Side-chain substitutions in a minibinder against an elongation factor G-like domain

The target was an elongation factor G-like domain-containing protein from Pseudomonadota: MLLFSFFPSPIDVPAVEGLERGDAPAKREASDGEKFSALAFKLMTDPFVGQLTFLRVYSGVLKSGDSVLNPTRGKKERVGRILQMHANNREEISELMAGDIAAAVGLKDVPQRGNFCDSDAEIVLKK

The starting design was an 87-residue minibinder: PSEEEKAEEERRRAEKYMGKMQAVIMKLKKAALDGEFKAARRYLAQLDEMLKGTKKFSLKYVNEMYYLVNDAMDVLEDAEEAAAAAQ

In silico complex, binder last:
Amino acid sequence: MLLFSFFPSPIDVPAVEGLERGDAPAKREASDGEKFSALAFKLMTDPFVGQLTFLRVYSGVLKSGDSVLNPTRGKKERVGRILQMHANNREEISELMAGDIAAAVGLKDVPQRGNFCDSDAEIVLKK
Amino acid sequence: PSEEEKAEEERRRAEKYMGKMQAVIMKLKKAALDGEFKAARRYLAQLDEMLKGTKKFSLKYVNEMYYLVNDAMDVLEDAEEAAAAAQ
Repeated sequence: MLLFSFFPSPIDVPAVEGLERGDAPAKREASDGEKFSALAFKLMTDPFVGQLTFLRVYSGVLKSGDSVLNPTRGKKERVGRILQMHANNREEISELMAGDIAAAVGLKDVPQRGNFCDSDAEIVLKK
Repeated sequence: PSEEEKAEEERRRAEKYMGKMQAVIMKLKKAALDGEFKAARRYLAQLDEMLKGTKKFSLKYVNEMYYLVNDAMDVLEDAEEAAAAAQ
């Protein structure tokens, strides 16, 4: 029995697809060890906090204070604090894992469903 | 102290802190426009250290502080790109 045991597999989540520099097809696996990729899917102005950018992380990990690249604008930004949104409250968290959603403060310009990635692993995600 | 007095004191502290950041940002922008990119990057590193000190402020002010630094970084990146394109 143990000689034929398979290790428990994580639930497979499809890799997110996109284009690298030069429009070359690329993928990012949905895992914490992969290169970072995320999309902003909602922008709001909170009356007490100001601009909040809602992000879904598809691969890698986003940490509070990270520098991220918007590959369509070619600009890097420092990510401020990250807020996990619950029904009636907001919890500040230090990092956001692949598959997770949270709001970030401090992002300057996310007007067009902004795409974010590692600066050394540029990818423009398919939306 | 009342909640209004606490909020006013935080506003003063946040504005003083942002004033210090803006002074460093002015130096960064001047260095960038002068093509002194090593100096500009040192000022950016100083701003990064100041961003670590923002945990004591409410999210409203942290949001503004990050915006200031991200705007300065845009200016630096634009200047660096222009210099590289002139090669």

The site consisted of several target strands and their adjoining loops. It was rich in positive side chains, including K75, K76, R78, R81 and K108, and also offered the hydrophobic V49, L83 and V105. The binder met it mainly through its third helix, with further contacts from the second.

All structures and effects on binding described here came from computation, not experiment. Each trial made one substitution in the binder and was compared with the parent sequence, meaning the best design up to that point.

The first trial was L59->E, and the variant was predicted to bind far worse. In the parent sequence, L59 on helix 3 packed against the target's V49, L83 and R81. With glutamate, the model could not place the binder reliably. Although an arginine lay nearby, putting a charge against valine and leucine probably cost more than any attraction could repay.

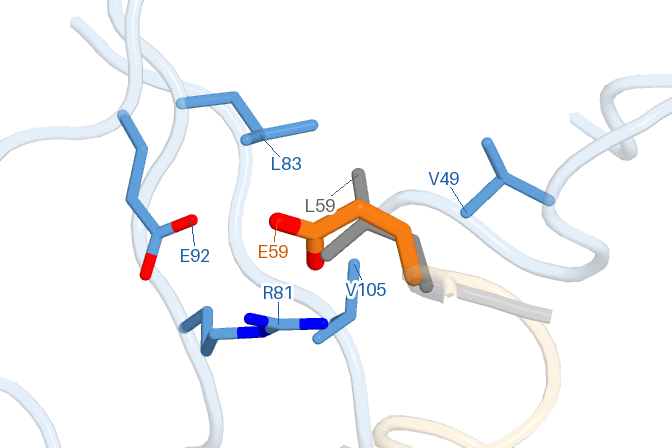
L59->E laid onto the parent's pose near target V49, R81 and L83, with the old side chain gray, the new one orange and target residues blue. Here and below, any dashes link polar atoms that lie close in one sampled model; the text counts only contacts that most of the models share.

With N63->D, modelled binding fell steeply. N63, one turn further along the helix, had hydrogen-bonded to the backbone of target V49, Q51 and G106 and rested against V105. The variant gave no dependable pose. Aspartate has almost the same shape as asparagine but cannot donate a hydrogen bond, so it likely left backbone carbonyls facing a negative charge.

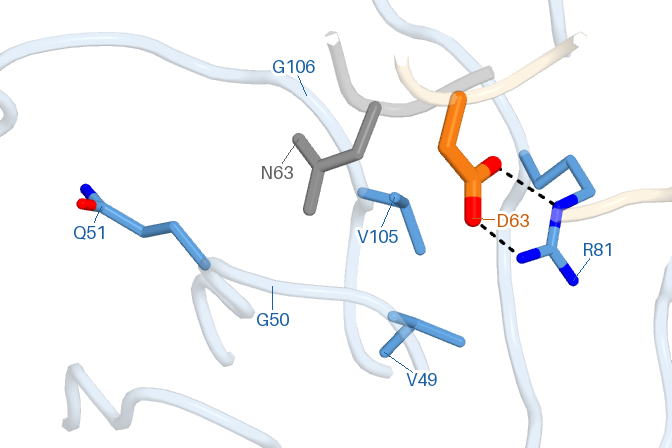
N63->D near target V49, Q51, V105 and G106.

For D71->Y, the prediction was a large decline. D71 on helix 3 had simply lain against the target's K108, yet the tyrosine variant could not be docked with confidence. That modest contact did not explain so large an effect, though the ring may have been too bulky for the space.

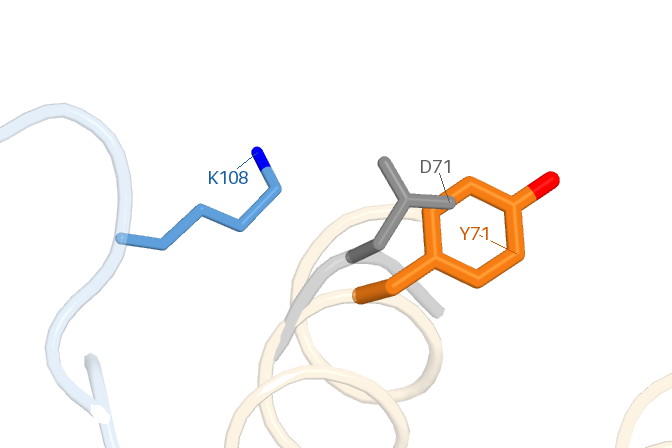
D71->Y beside target K108.

The computed effect of L59->A was to reduce binding. Alanine still touched the target's V49 but no longer reached R81 or L83. Hydrophobic character alone seemed insufficient here, since the side chain also had to be long enough to cover the patch.

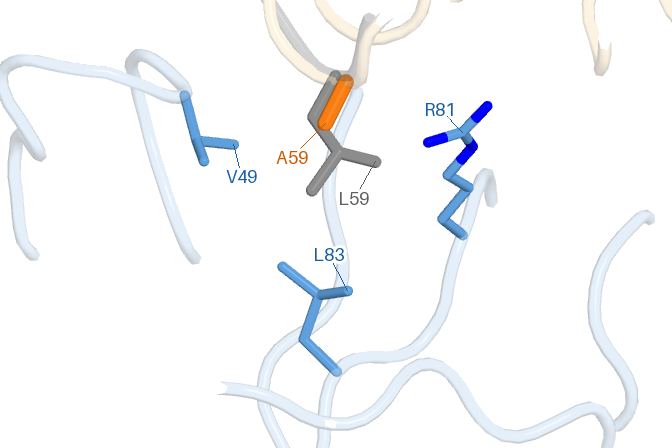
L59->A facing target V49, R81 and L83.

The model judged Y66->R strongly destabilizing for binding. The Y66 ring, in the middle of helix 3, had lain across target R78, V79, G80 and G106, and no trustworthy pose emerged without it. Glycines leave the backbone exposed, which suits a flat ring. Arginine presumably covered that surface poorly while adding positive charge to an already positive site.

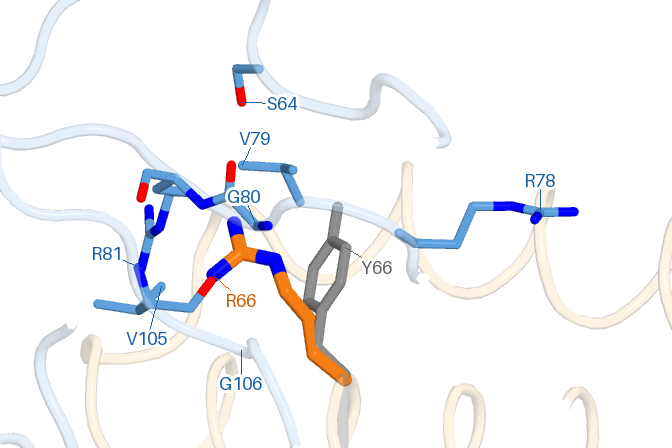
Y66->R laid onto the parent's pose near target R78, V79, G80 and G106.

The M73->R variant was predicted to bind less well. Methionine on helix 3 had packed along the target's K76, E77 and R78. Arginine kept only the K76 contact and brought its charge close to R78. Lost packing and repulsion were both plausible causes: an uncharged chain can lie along the carbon stems of charged residues without that penalty.

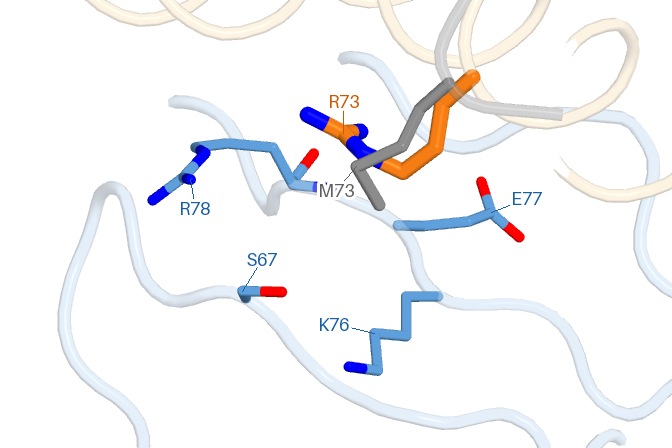
M73->R beside target K76, E77 and R78.

Per the model, N70->H sent binding sharply downward. N70 on helix 3 had hydrogen-bonded to the backbone of target R78 and G106 while nestling against E77, R78 and K108. The variant's placement was uncertain. Histidine can also form hydrogen bonds, but its larger, rigid ring probably could not match the geometry of the small amide.

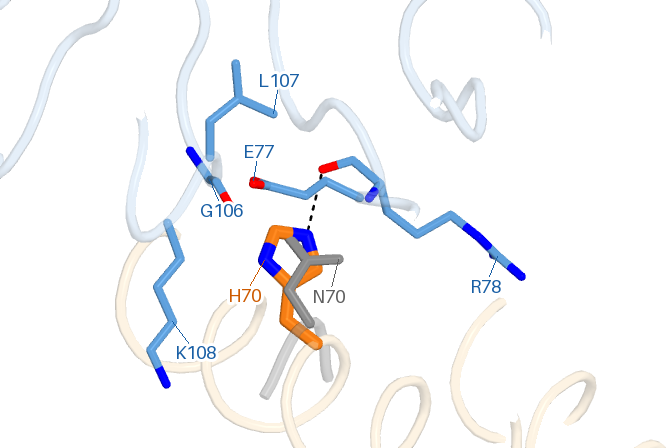
N70->H near target E77, R78, G106 and K108.

For L44->M, predicted affinity showed no real departure from the parent sequence. Leucine on helix 2 only grazed the target's R78, and methionine did the same. Exchanging similar hydrophobic residues at the rim of the interface apparently mattered little.

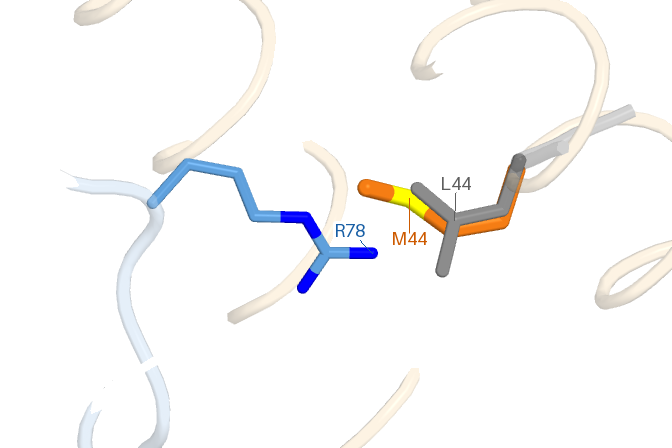
L44->M near target R78.

D71->N did essentially nothing to computed binding. Asparagine brushed the target's K108 more lightly than aspartate had, and it carried no charge. This suggested that the earlier failure of tyrosine owed more to its ring than to the loss of the acid.

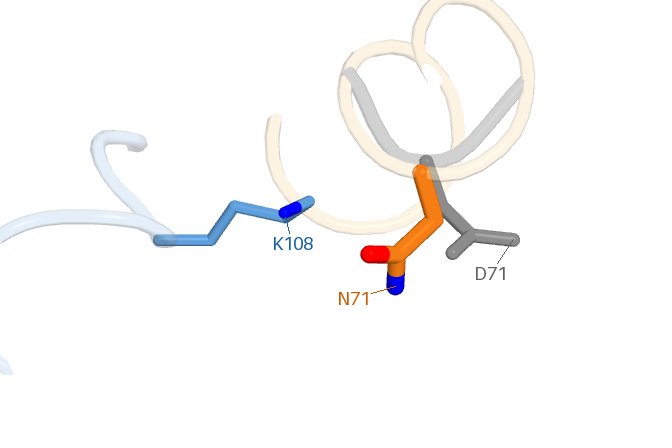
D71->N beside target K108.

The modelled verdict on L59->I was neutral. Isoleucine packed against target V49, R81 and L83, just as leucine had. With the same volume and hydrophobicity, it appeared to fill the patch equally well despite branching differently. The parent sequence kept its leucine.

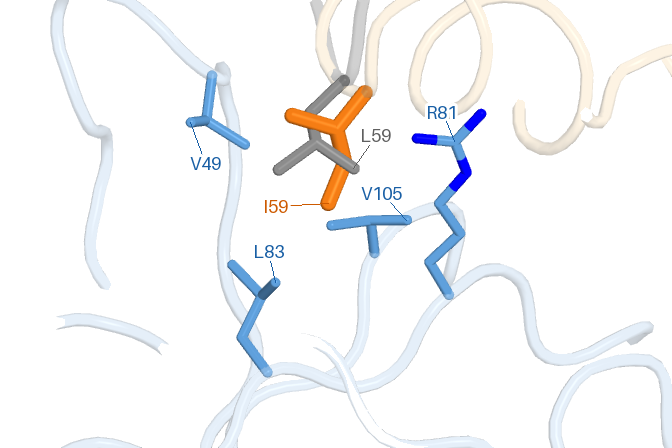
L59->I against target V49, R81 and L83.

The N63->Q variant was expected to bind worse. Glutamine retained the contact with target V105 and the hydrogen bond to the G106 backbone, but lost the bonds to V49 and Q51. Elsewhere, binder K60 came to rest on target V49, and binder D74 lay near the like-charged target D109. An extra methylene probably pushed the amide out of register, so length mattered as well as chemistry.

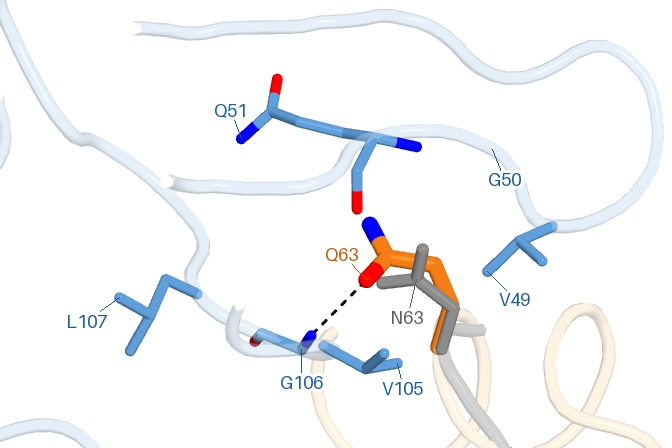
N63->Q near target V49, Q51, V105 and G106.

After N63->K, binding in the model dropped a long way. No reliable pose replaced the one in which asparagine had bonded to the target backbone at V49, Q51 and G106. Lysine can donate hydrogen bonds, but it is long and charged. Taken with the aspartate and glutamine variants, it pointed to a niche that fitted a short, neutral amide.

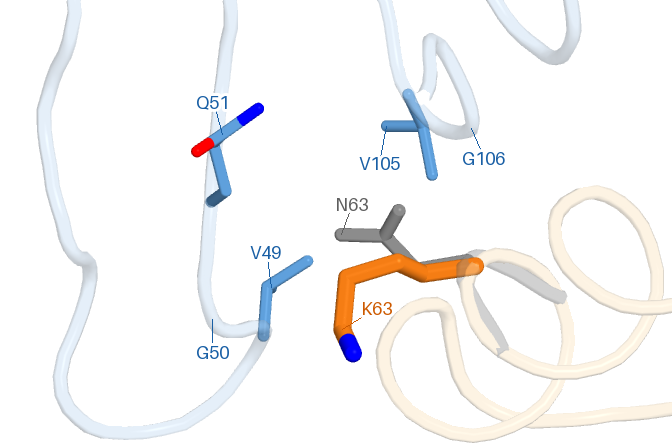
N63->K near target V49, Q51, V105 and G106.

The prediction for L59->F was a decline from the parent sequence. Phenylalanine kept the contacts with target V49, R81 and L83 and also reached E92, so the loss was not explained by missing partners. The ring may have fitted less snugly than a branched aliphatic chain. Touching more of the target did not guarantee a better design.

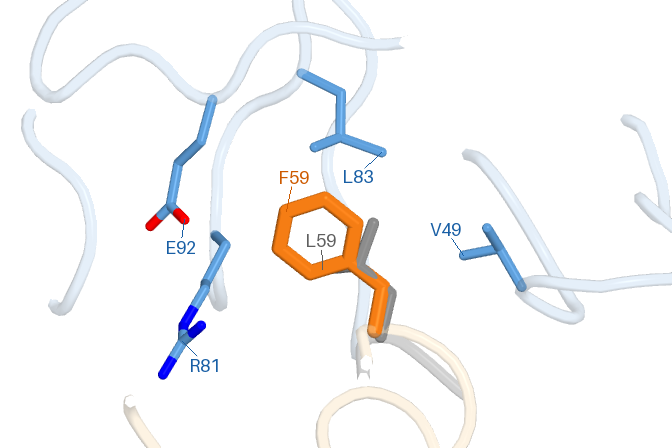
L59->F against target V49, R81, L83 and E92.

What D48->Y did to predicted binding was weaken it. D48 on helix 2 had formed a salt bridge with the target's R78. Tyrosine merely packed against that arginine, and binder M73 lost its own contact with it. The ring was apparently a poor exchange for the charge pair and may also have disturbed the neighbouring packing.

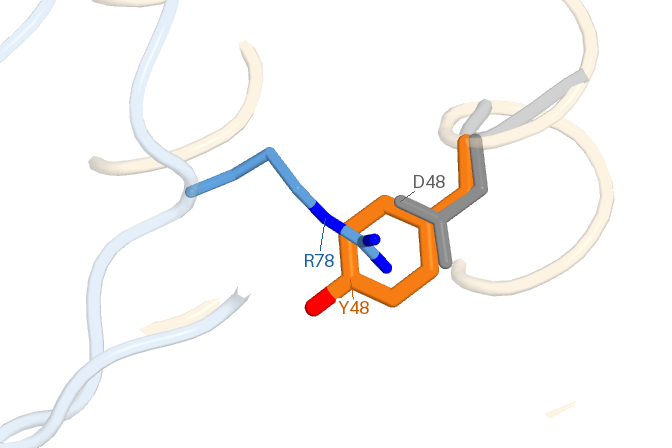
D48->Y beside target R78.

D71->Q was computed to be neutral for binding. Like asparagine, glutamine made only glancing contact with the target's K108. Position 71 thus accepted polar side chains of modest size, charged or not. None of the substitutions so far had displaced the starting design as the parent sequence.

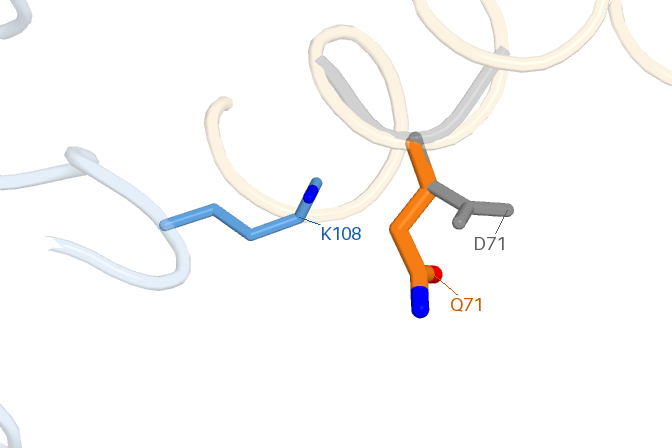
D71->Q beside target K108.

The Y67->R variant was predicted to bind better. Tyrosine on helix 3 had leaned on the target's K108. Arginine instead packed against G106, hydrogen-bonded to the L107 backbone and formed a salt bridge with D109. Unlike the arginines at binder positions 66 and 73, this one found an acidic partner, which probably helped. The substitution was carried forward into a new parent sequence.

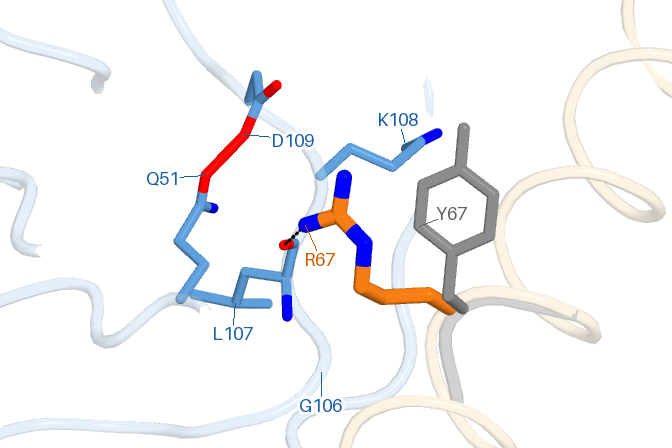
Y67->R near target G106, L107, K108 and D109.

With V62->E added to that parent, modelled binding moved upward. Valine on helix 3 had only packed against the target's R81. Glutamate kept that packing, reached V105, and engaged R81 through both a salt bridge and a hydrogen bond to its backbone. The same residue had fared badly at position 59, but here it seemed able to satisfy its charge without displacing a leucine from the hydrophobic patch. This substitution was also kept.

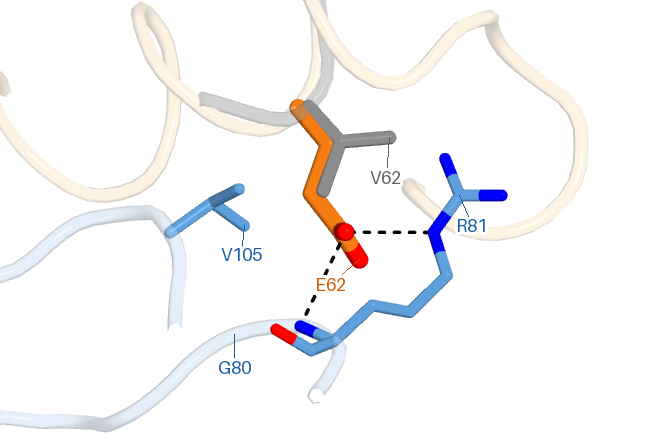
V62->E beside target G80, R81 and V105.

The best design overall carried Y67->R and V62->E, and was predicted to bind far better than the starting design: PSEEEKAEEERRRAEKYMGKMQAVIMKLKKAALDGEFKAARRYLAQLDEMLKGTKKFSLKYENEMYRLVNDAMDVLEDAEEAAAAAQ

Its interface was modelled with confidence. The backbone of binder F57 and S58 hydrogen-bonded to target R81, while binder D71 and D74 formed salt bridges with target K108. Binder R67 now lay against K108 and no longer showed its bridge to D109, so the reason for its benefit remained tentative.

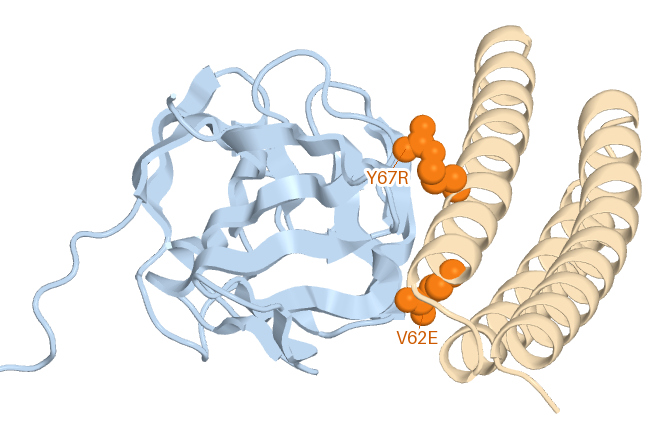
The final complex, with the target pale blue, the binder pale orange and the substituted side chains E62 and R67 as orange spheres.

For this target, the predictions favored an interface carried by binder positions 59, 63, 66 and 70. Position 59 preferred leucine or isoleucine against target V49, R81 and L83. Positions 63 and 70 did best with asparagine bonded to the target backbone, and position 66 with tyrosine lying over target G80 and G106. Around that core, they favored aspartate at 48 facing target R78, glutamate at 62 facing target R81, arginine at 67 beside the target loop from G106 to D109, and methionine at 73. Position 71 tolerated aspartate or an amide, and position 44 either leucine or methionine.

The changes to avoid, by the same predictions, were a charge or a marked change of size at 59, any of the tested replacements for the two asparagines, arginine at 66 or 73 near target R78, and tyrosine at 48 or 71. Although the site was largely positive, an added acid helped only where it could pair with a target residue and leave the core contacts intact.